The target is a bacterial plasmid stabilization protein.

Target sequence: MYKIILHKHVIKFYKKAVRDRQDRIEKAIADISENPYHGIHIKKLQGELSTMYRYRIGGVRILYEIHEEIKTVRIKVIESRGQVYK

Starting nanobody, numbered sequentially along the chain: QVQLQESGGGLEQAGDSLRLSCAASGLTFDDYSMGWFRQAPGKEREFVAYIHYIFGKPYYTNSVKGRFTISRDNAKNTVYLQMNSLKPEDTAVYYCARSPAYVLGISPSDFDYWGQGTQVTVSS

Predicted structure:
């Protein structure tokens, strides 16, 4: 089980989210803590972000870094996929 | 100032149940997570249960899964540990502890405030 460090904006995003989105974020963090390298929602990023991983579920995208030497994941970014516009 | 006060410890027989309480007082309880740790004589303090304030999902050490339940009453600033099917190896001083909401960890160093502890003794 990995220790998780949440960026302040991640906490703010979670607090503003509706219950269904909160449930998805909770699942994502649990999955990442259990295995941050592999899962059906997890991909390692390419290019300039090649040190980062992405977890995607139900319109939510989470970007994180793994610090294996201290068994810690830093969750850096959380965002809505394809923001809704009118 | 944050203060944590445990209560509900005692002497029980194997197979019995016991409920621990931890009342928190202070100005800022909203952004903190709560956990229970225990320390048997001659042993290091070990993680028992953790409940994240924002997410509300509990985590347990494997030896208590299915027997212990952590819960939280935010209106009373109180966290509980329901201990069912007690075993002699559950004998320890139980500590309530608090960690910042941005840290999800189970090491004692991840917790910044501690109660004084309550003794739980389970005889065979």
């Amino acid at each position: 089980m990995y220790k998780i460090i949440l960026h302040k904006h991640v906490i703010k995003f979670y607090k503003k989210a509706v219950r269904d989105r909160q449930d998805r974020i909770e699942k994502a963090i649990a999955d990442i803590s259990e295995n941050p390298y592999h899962g059906i929602h997890i991909k390692k990023l390419q290019g300039e972000l090649s040190t980062m991983y992405r977890y995607r579920i139900g319109g939510v995208r989470i970007l994180y870094e793994i610090h294996e030497e201290i068994k810690t994941v830093r969750i850096k970014v959380i965002e809505s996929r394809g923001q809704v516009y009118k | 100032q944050v203060q944590l006060q445990e209560s509900g410890g005692g002497l029980e027989q194997a197979g019995d149940s016991l409920r621990l309480s931890c009342a928190a007082s202070g100005l800022t309880f909203d952004d903190y997570s709560m956990g229970w740790f225990r320390q048997a004589p001659g042993k290091e303090r070990e993680f028992v249960a953790y409940i994240h304030y924002i997410f509300g999902k509990p985590y347990y050490t494997n030896s208590v899964k299915g027997r212990f339940t952590i819960s939280r009453d935010n209106a009373k600033n109180t966290v509980y540990l329901q201990m069912n099917s007690l075993k002699p190896e559950d004998t320890a001083v139980y500590y309530c502890a608090r960690s910042p909401a941005y840290v999800l960890g189970i090491s004692p160093s991840d917790f910044d405030y501690w109660g004084q502890g309550t003794q739980v003794t389970v005889s065979s």

Every structure and binding outcome here comes from computational prediction rather than measurement.

How does changing the binder's Ile106 to Phe look for binding? Promising: predicted binding improves. In the CDR3 loop, Ile106 has no lasting contact with the target, whereas the larger Phe reaches target Met1 and Tyr2. Binder framework residue Phe47 also meets Met1, and binder Gly56 and Lys57 gain backbone hydrogen bonds to target Glu26, although binder Asp31 loses its salt bridge to target Lys15. This mutant becomes the reference, the design to build on and beat.

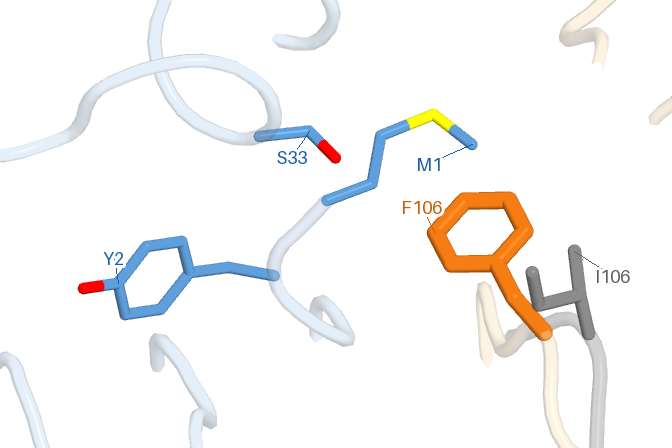
Ile106 (gray) to Phe (orange), with target Met1, Tyr2 and Ser33 in blue. The close-ups each come from a single predicted structure, whose polar contacts are dashed; the description keeps to bonds found in a majority of the models.

After changing Phe55 to Trp, does predicted binding go down? Yes, it does. Phe55, in CDR2, nestles among target Leu6, Tyr14, Glu26 and Ile29. The Trp mutant cannot be placed reliably on the target, perhaps because its double ring is too bulky for that spot.

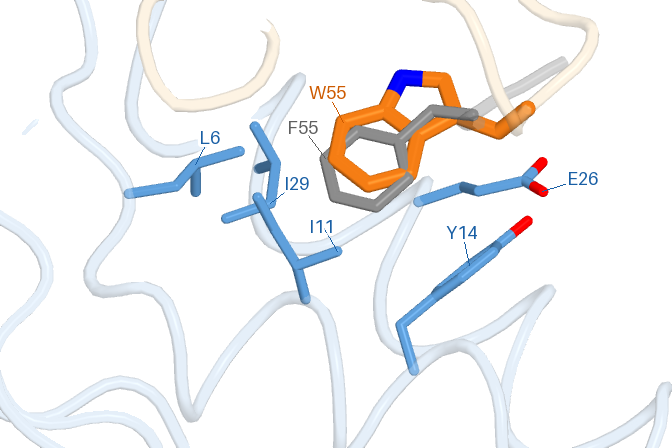
Phe55 to Trp, with target Leu6, Tyr14, Glu26 and Ile29.

Is the Phe106 to Leu mutant predicted to bind more strongly? No, it appears comparable, so Phe stays. Leu touches target Met1 but not Tyr2. The contacts gained by binder Phe47, Gly56 and Lys57 disappear, while the Asp31 salt bridge returns and may offset the loss.

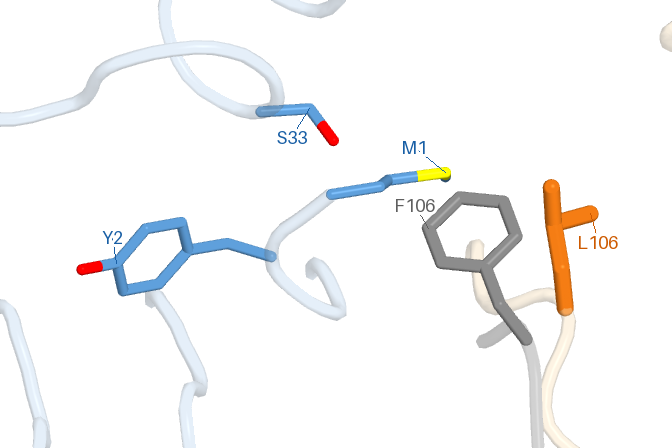
Phe106 to Leu, beside target Met1, Tyr2 and Ser33.

What does Asp110 to Asn do to binding? It severely impairs predicted binding. Asp110, in CDR3, lies against target Lys3 and forms a salt bridge with it. Asn is similar in size but neutral, and leaves the modelled complex uncertain, suggesting that the charge matters.

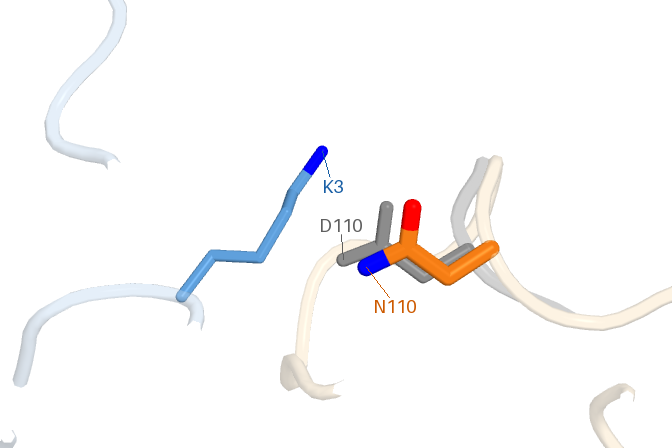
Asp110 to Asn near target Lys3, with the mutant laid onto the reference's pose.

Where does the Tyr102 to Ser mutant land relative to the reference? On par in the predictions, so Tyr stays. This CDR3 residue loses its contact with target Ile11 but keeps its hydrogen bond to target Leu6. That bond joins backbone to backbone, which may be why the ring is dispensable.

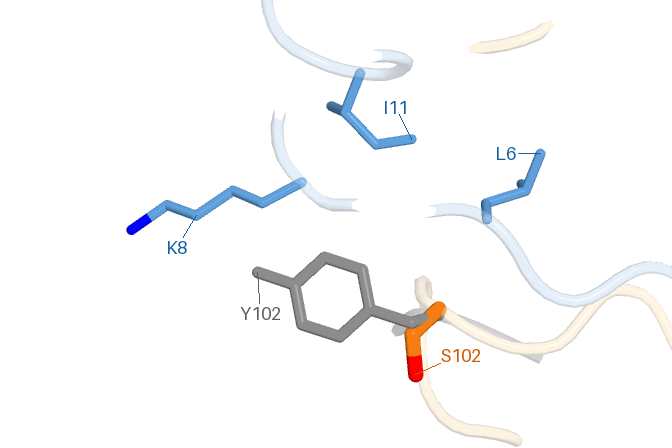
Tyr102 to Ser, with target Leu6, Lys8 and Ile11.

If the Leu104 to Phe mutant were built, would it beat the reference? Probably not; it is predicted to fall short. Either residue at this CDR3 position touches target Ile4 and hydrogen-bonds to its backbone. However, binder Phe47 leaves target Met1, and binder Lys57 loses its bond to target Glu26, so the ring may nudge the binder out of position.

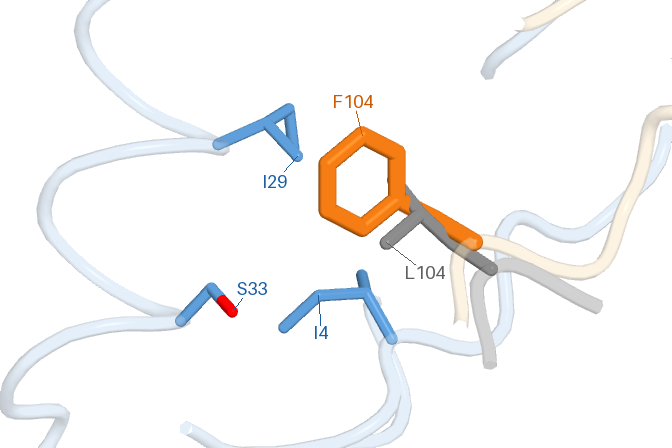
Leu104 to Phe, near target Ile4, Ile29 and Ser33.

How does Leu104 to Ile look for binding? Very promising: predicted binding improves greatly, making this the new reference. Ile keeps the backbone bond and contact with target Ile4, and also reaches target Leu6. Leu and Ile are the same size, so branching nearer the backbone seems to suit this hydrophobic strand.

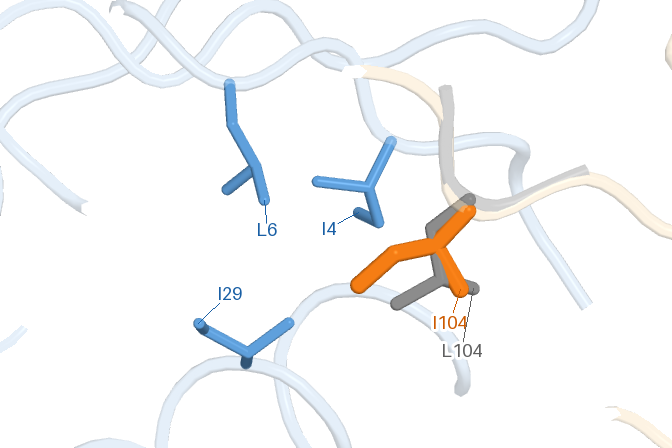
Leu104 to Ile, with target Ile4, Leu6 and Ile29.

Does predicted binding drop when Val103 changes to Gly? Yes, steeply. Val103 rests against target Lys3 and Ile5, between the CDR3 residues that bond to the target's backbone. With Gly, no dependable binding arrangement emerges. Removing the side chain probably both costs packing and loosens the loop.

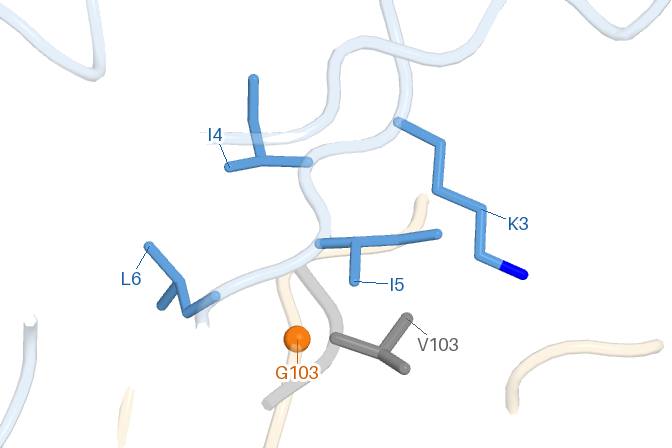
Val103 to Gly, alongside target Lys3, Ile4, Ile5 and Leu6.

Is the His52 to Met mutant predicted to bind more strongly? No, it appears to bind far more weakly. His52, in CDR2, only grazes target Leu6 and Ile11, and Met finds no consistent partner. Binder Ile54 gains contact with target Ile11, but the Phe47 contact with target Met1 and the backbone bonds to target Glu26 vanish. His may help hold the binder's loops in shape.

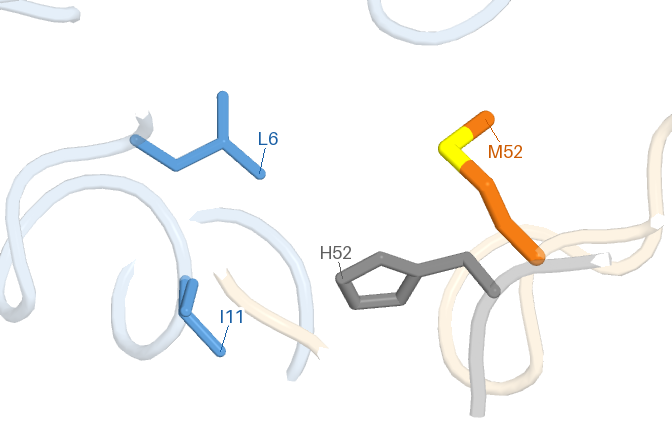
His52 to Met, near target Leu6 and Ile11.

What does Phe55 to Tyr do to binding? It weakens predicted binding sharply. Tyr touches the same target residues as Phe, namely Leu6, Tyr14, Glu26 and Ile29, so the contacts do not explain the result. One possibility is the cost of burying a polar hydroxyl in a largely nonpolar site.

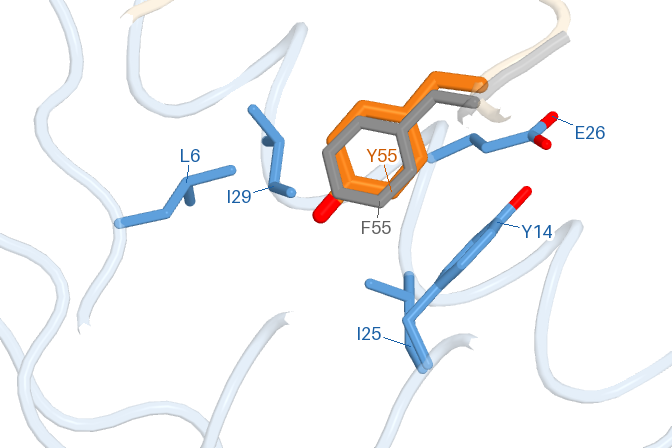
Phe55 to Tyr, among target Leu6, Tyr14, Ile25, Glu26 and Ile29.

Where does the Phe106 to Ser mutant land against the reference? Far below it in predicted binding. Small, polar Ser loses target Met1 and Tyr2. The binder's Phe47 contact and its backbone bonds to target Glu26 go too, though binder Tyr102 now leans on target Leu6. Since Leu is tolerated and Ile does less well, position 106 seems to need a hydrophobic side chain that can reach Met1.

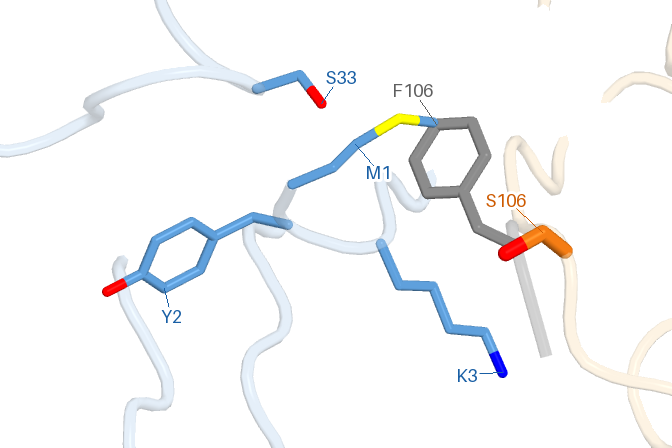
Phe106 to Ser, with target Met1, Tyr2, Lys3 and Ser33.

Would the Tyr53 to Ala mutant, if made, outdo the reference? Most likely, yes: it is predicted to bind better and becomes the reference. Tyr53, in CDR2, merely brushes target Ile11 and Lys15, and Ala makes no persistent contact. No new interaction explains the gain, though shedding a bulky ring may let the loop settle.

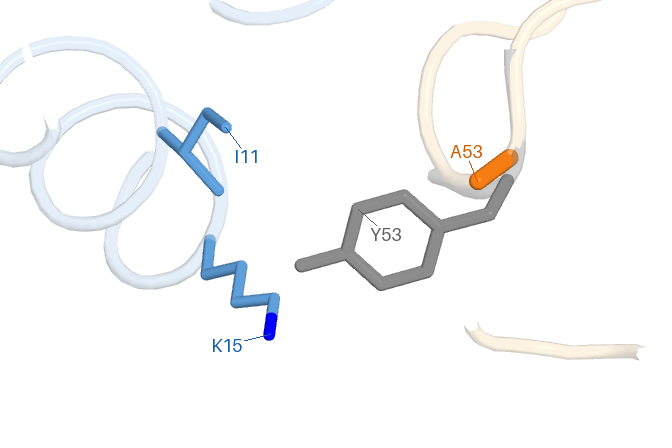
Tyr53 to Ala, near target Ile11 and Lys15.

How does changing Ile104 back to Leu look? Very poor; predicted binding deteriorates greatly. The backbone bond and contact with target Ile4 survive, but Leu misses target Leu6, and binder Phe106 loses target Tyr2. The preference for Ile thus holds with Ala53 in place.

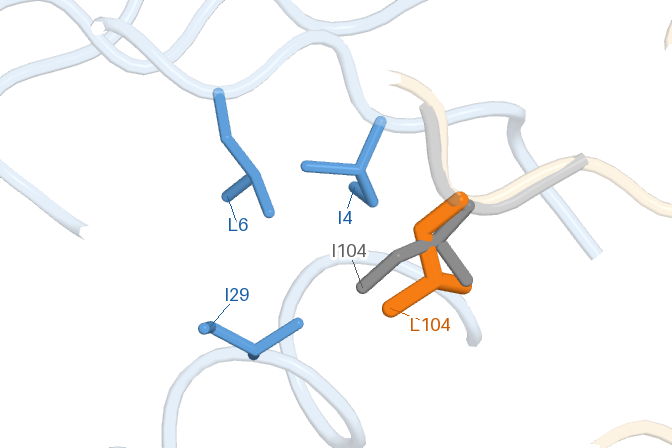
Ile104 to Leu, beside target Ile4, Leu6 and Ile29.

After Val103 changes to Ile, does predicted binding fall? No, it stays level, and Val is kept. Both side chains branch near the backbone and lie against target Lys3 and Ile5, so the extra carbon appears to add little.

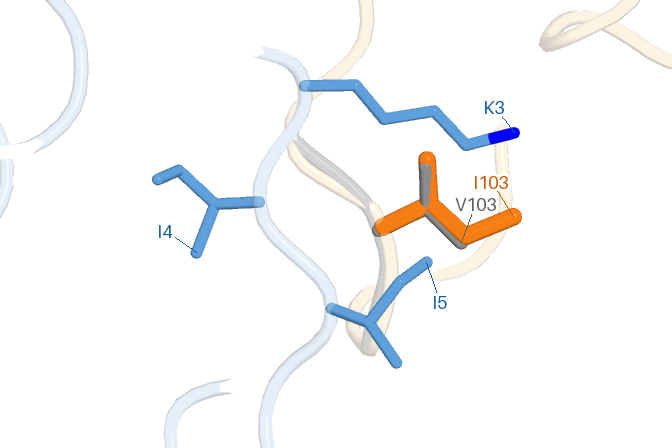
Val103 to Ile, with target Lys3, Ile4 and Ile5.

Is the Asp110 to Trp mutant expected to bind more tightly? No, it is predicted to bind much more weakly. Trp touches target Lys3 but cannot form Asp's salt bridge. Binder Phe47, Tyr59 and Phe106 also lose target Met1, Ala30 and Tyr2, respectively. As with Asn, the missing charge is the likely cause.

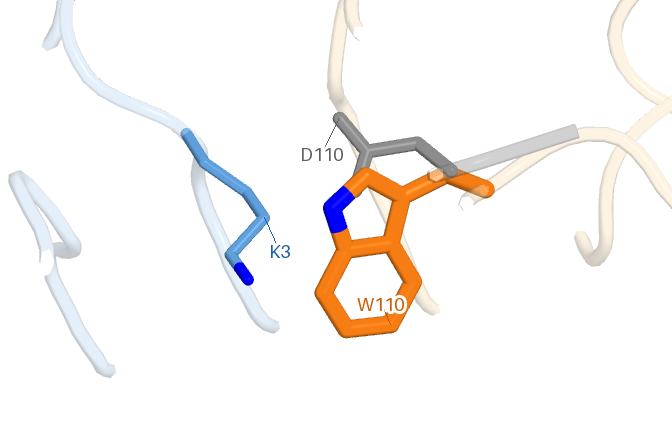
Asp110 to Trp, beside target Lys3.

What effect does Gly56 to Phe have? It leaves predicted binding about the same, so Gly stays. This CDR2 position keeps its backbone bond to target Glu26, while the new ring meets target Arg19 and Glu26. Covering such flexible, charged side chains may bring little benefit.

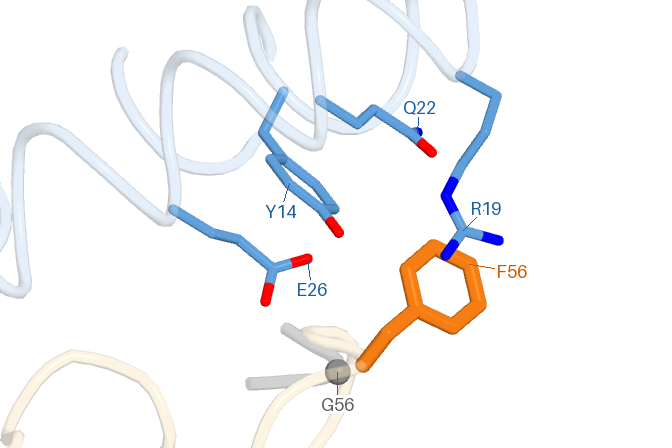
Gly56 to Phe, with target Tyr14, Arg19, Gln22 and Glu26.

Where does the Tyr59 to Asp mutant stand relative to the reference? Below it, by prediction. Tyr59, in CDR2, rests on Ala30 in a target helix, whereas the shorter, charged Asp has no stable partner. Binder Ile54 gains target Ile11, but binder Phe47, Phe55 and Lys57 lose packing against target Met1, Leu6 and Glu26, respectively. The ring may steady this side of the interface.

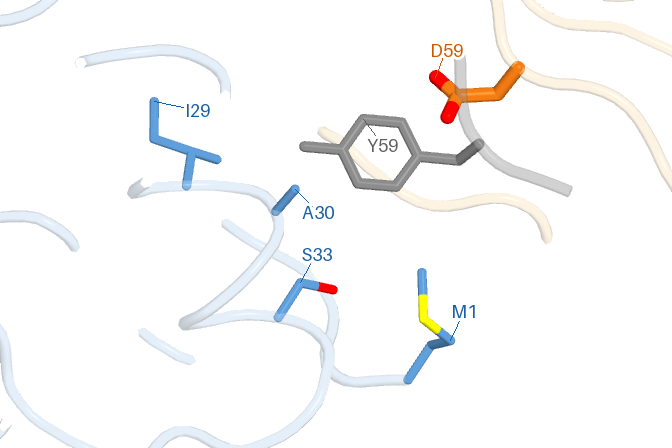
Tyr59 to Asp, near target Met1, Ile29, Ala30 and Ser33.

If Phe55 to Tyr were built with Ala53 now in place, would it beat the reference? Probably not; it is predicted to fall far short. Tyr keeps target Tyr14, Glu26 and Ile29 but loses Leu6, and binder Lys57 loses its backbone bond to Glu26. Again, the hydroxyl seems unwelcome.

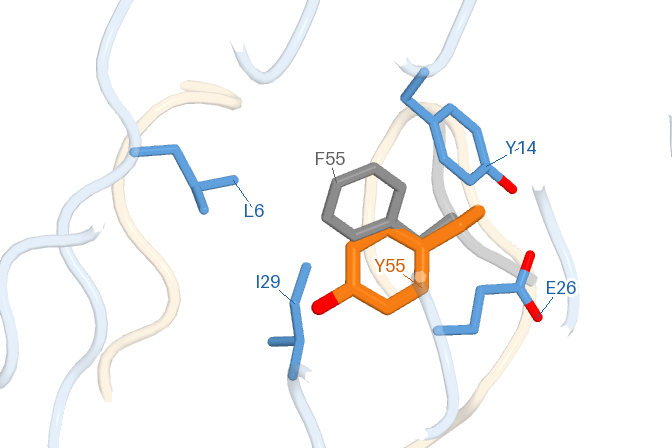
Phe55 to Tyr, with target Leu6, Tyr14, Glu26 and Ile29.

The best design carries Ile106 to Phe, Leu104 to Ile and Tyr53 to Ala. It is predicted to bind far better than the starting nanobody, with a confidently modelled interface.

Final sequence: QVQLQESGGGLEQAGDSLRLSCAASGLTFDDYSMGWFRQAPGKEREFVAYIHAIFGKPYYTNSVKGRFTISRDNAKNTVYLQMNSLKPEDTAVYYCARSPAYVIGFSPSDFDYWGQGTQVTVSS

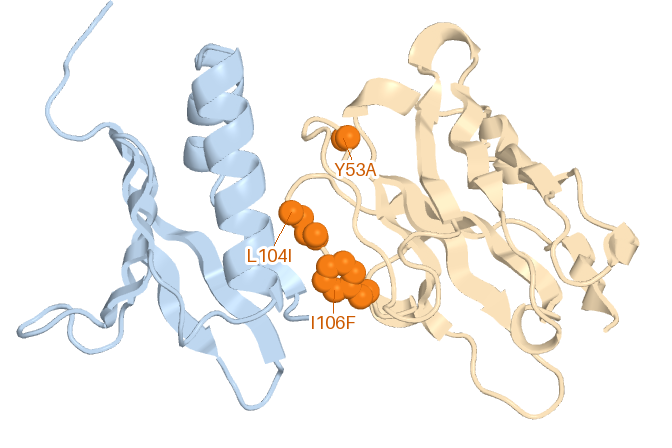
The final complex, with the target pale blue, the binder pale orange and the changed side chains as orange spheres.

The predictions favor a binder whose CDR3 pairs with the target strand from Lys3 to Leu6, through backbone hydrogen bonds at binder positions 102 and 104. Position 102 accepts Tyr or Ser, while 103 suits Val or Ile, and 104 prefers Ile to Leu or Phe. Position 106 does best with Phe or Leu against target Met1, and 110 with negatively charged Asp facing target Lys3.

In CDR2, they favor Phe55 among target Leu6, Tyr14, Glu26 and Ile29, and Tyr59 against target Ala30, with His retained at 52 and a small Ala at 53. Binder Ile54 against target Tyr14 and Lys15, backbone bonds from 56 and 57 to target Glu26, and framework Phe47 against target Met1 round out the modelled interface.

The predictions argue against a hydroxyl or larger ring at 55, Met at 52, Asp at 59, Gly at 103, Ser at 106 and a neutral residue at 110. On this target, matching shape and charge appears to count for more than adding bulk.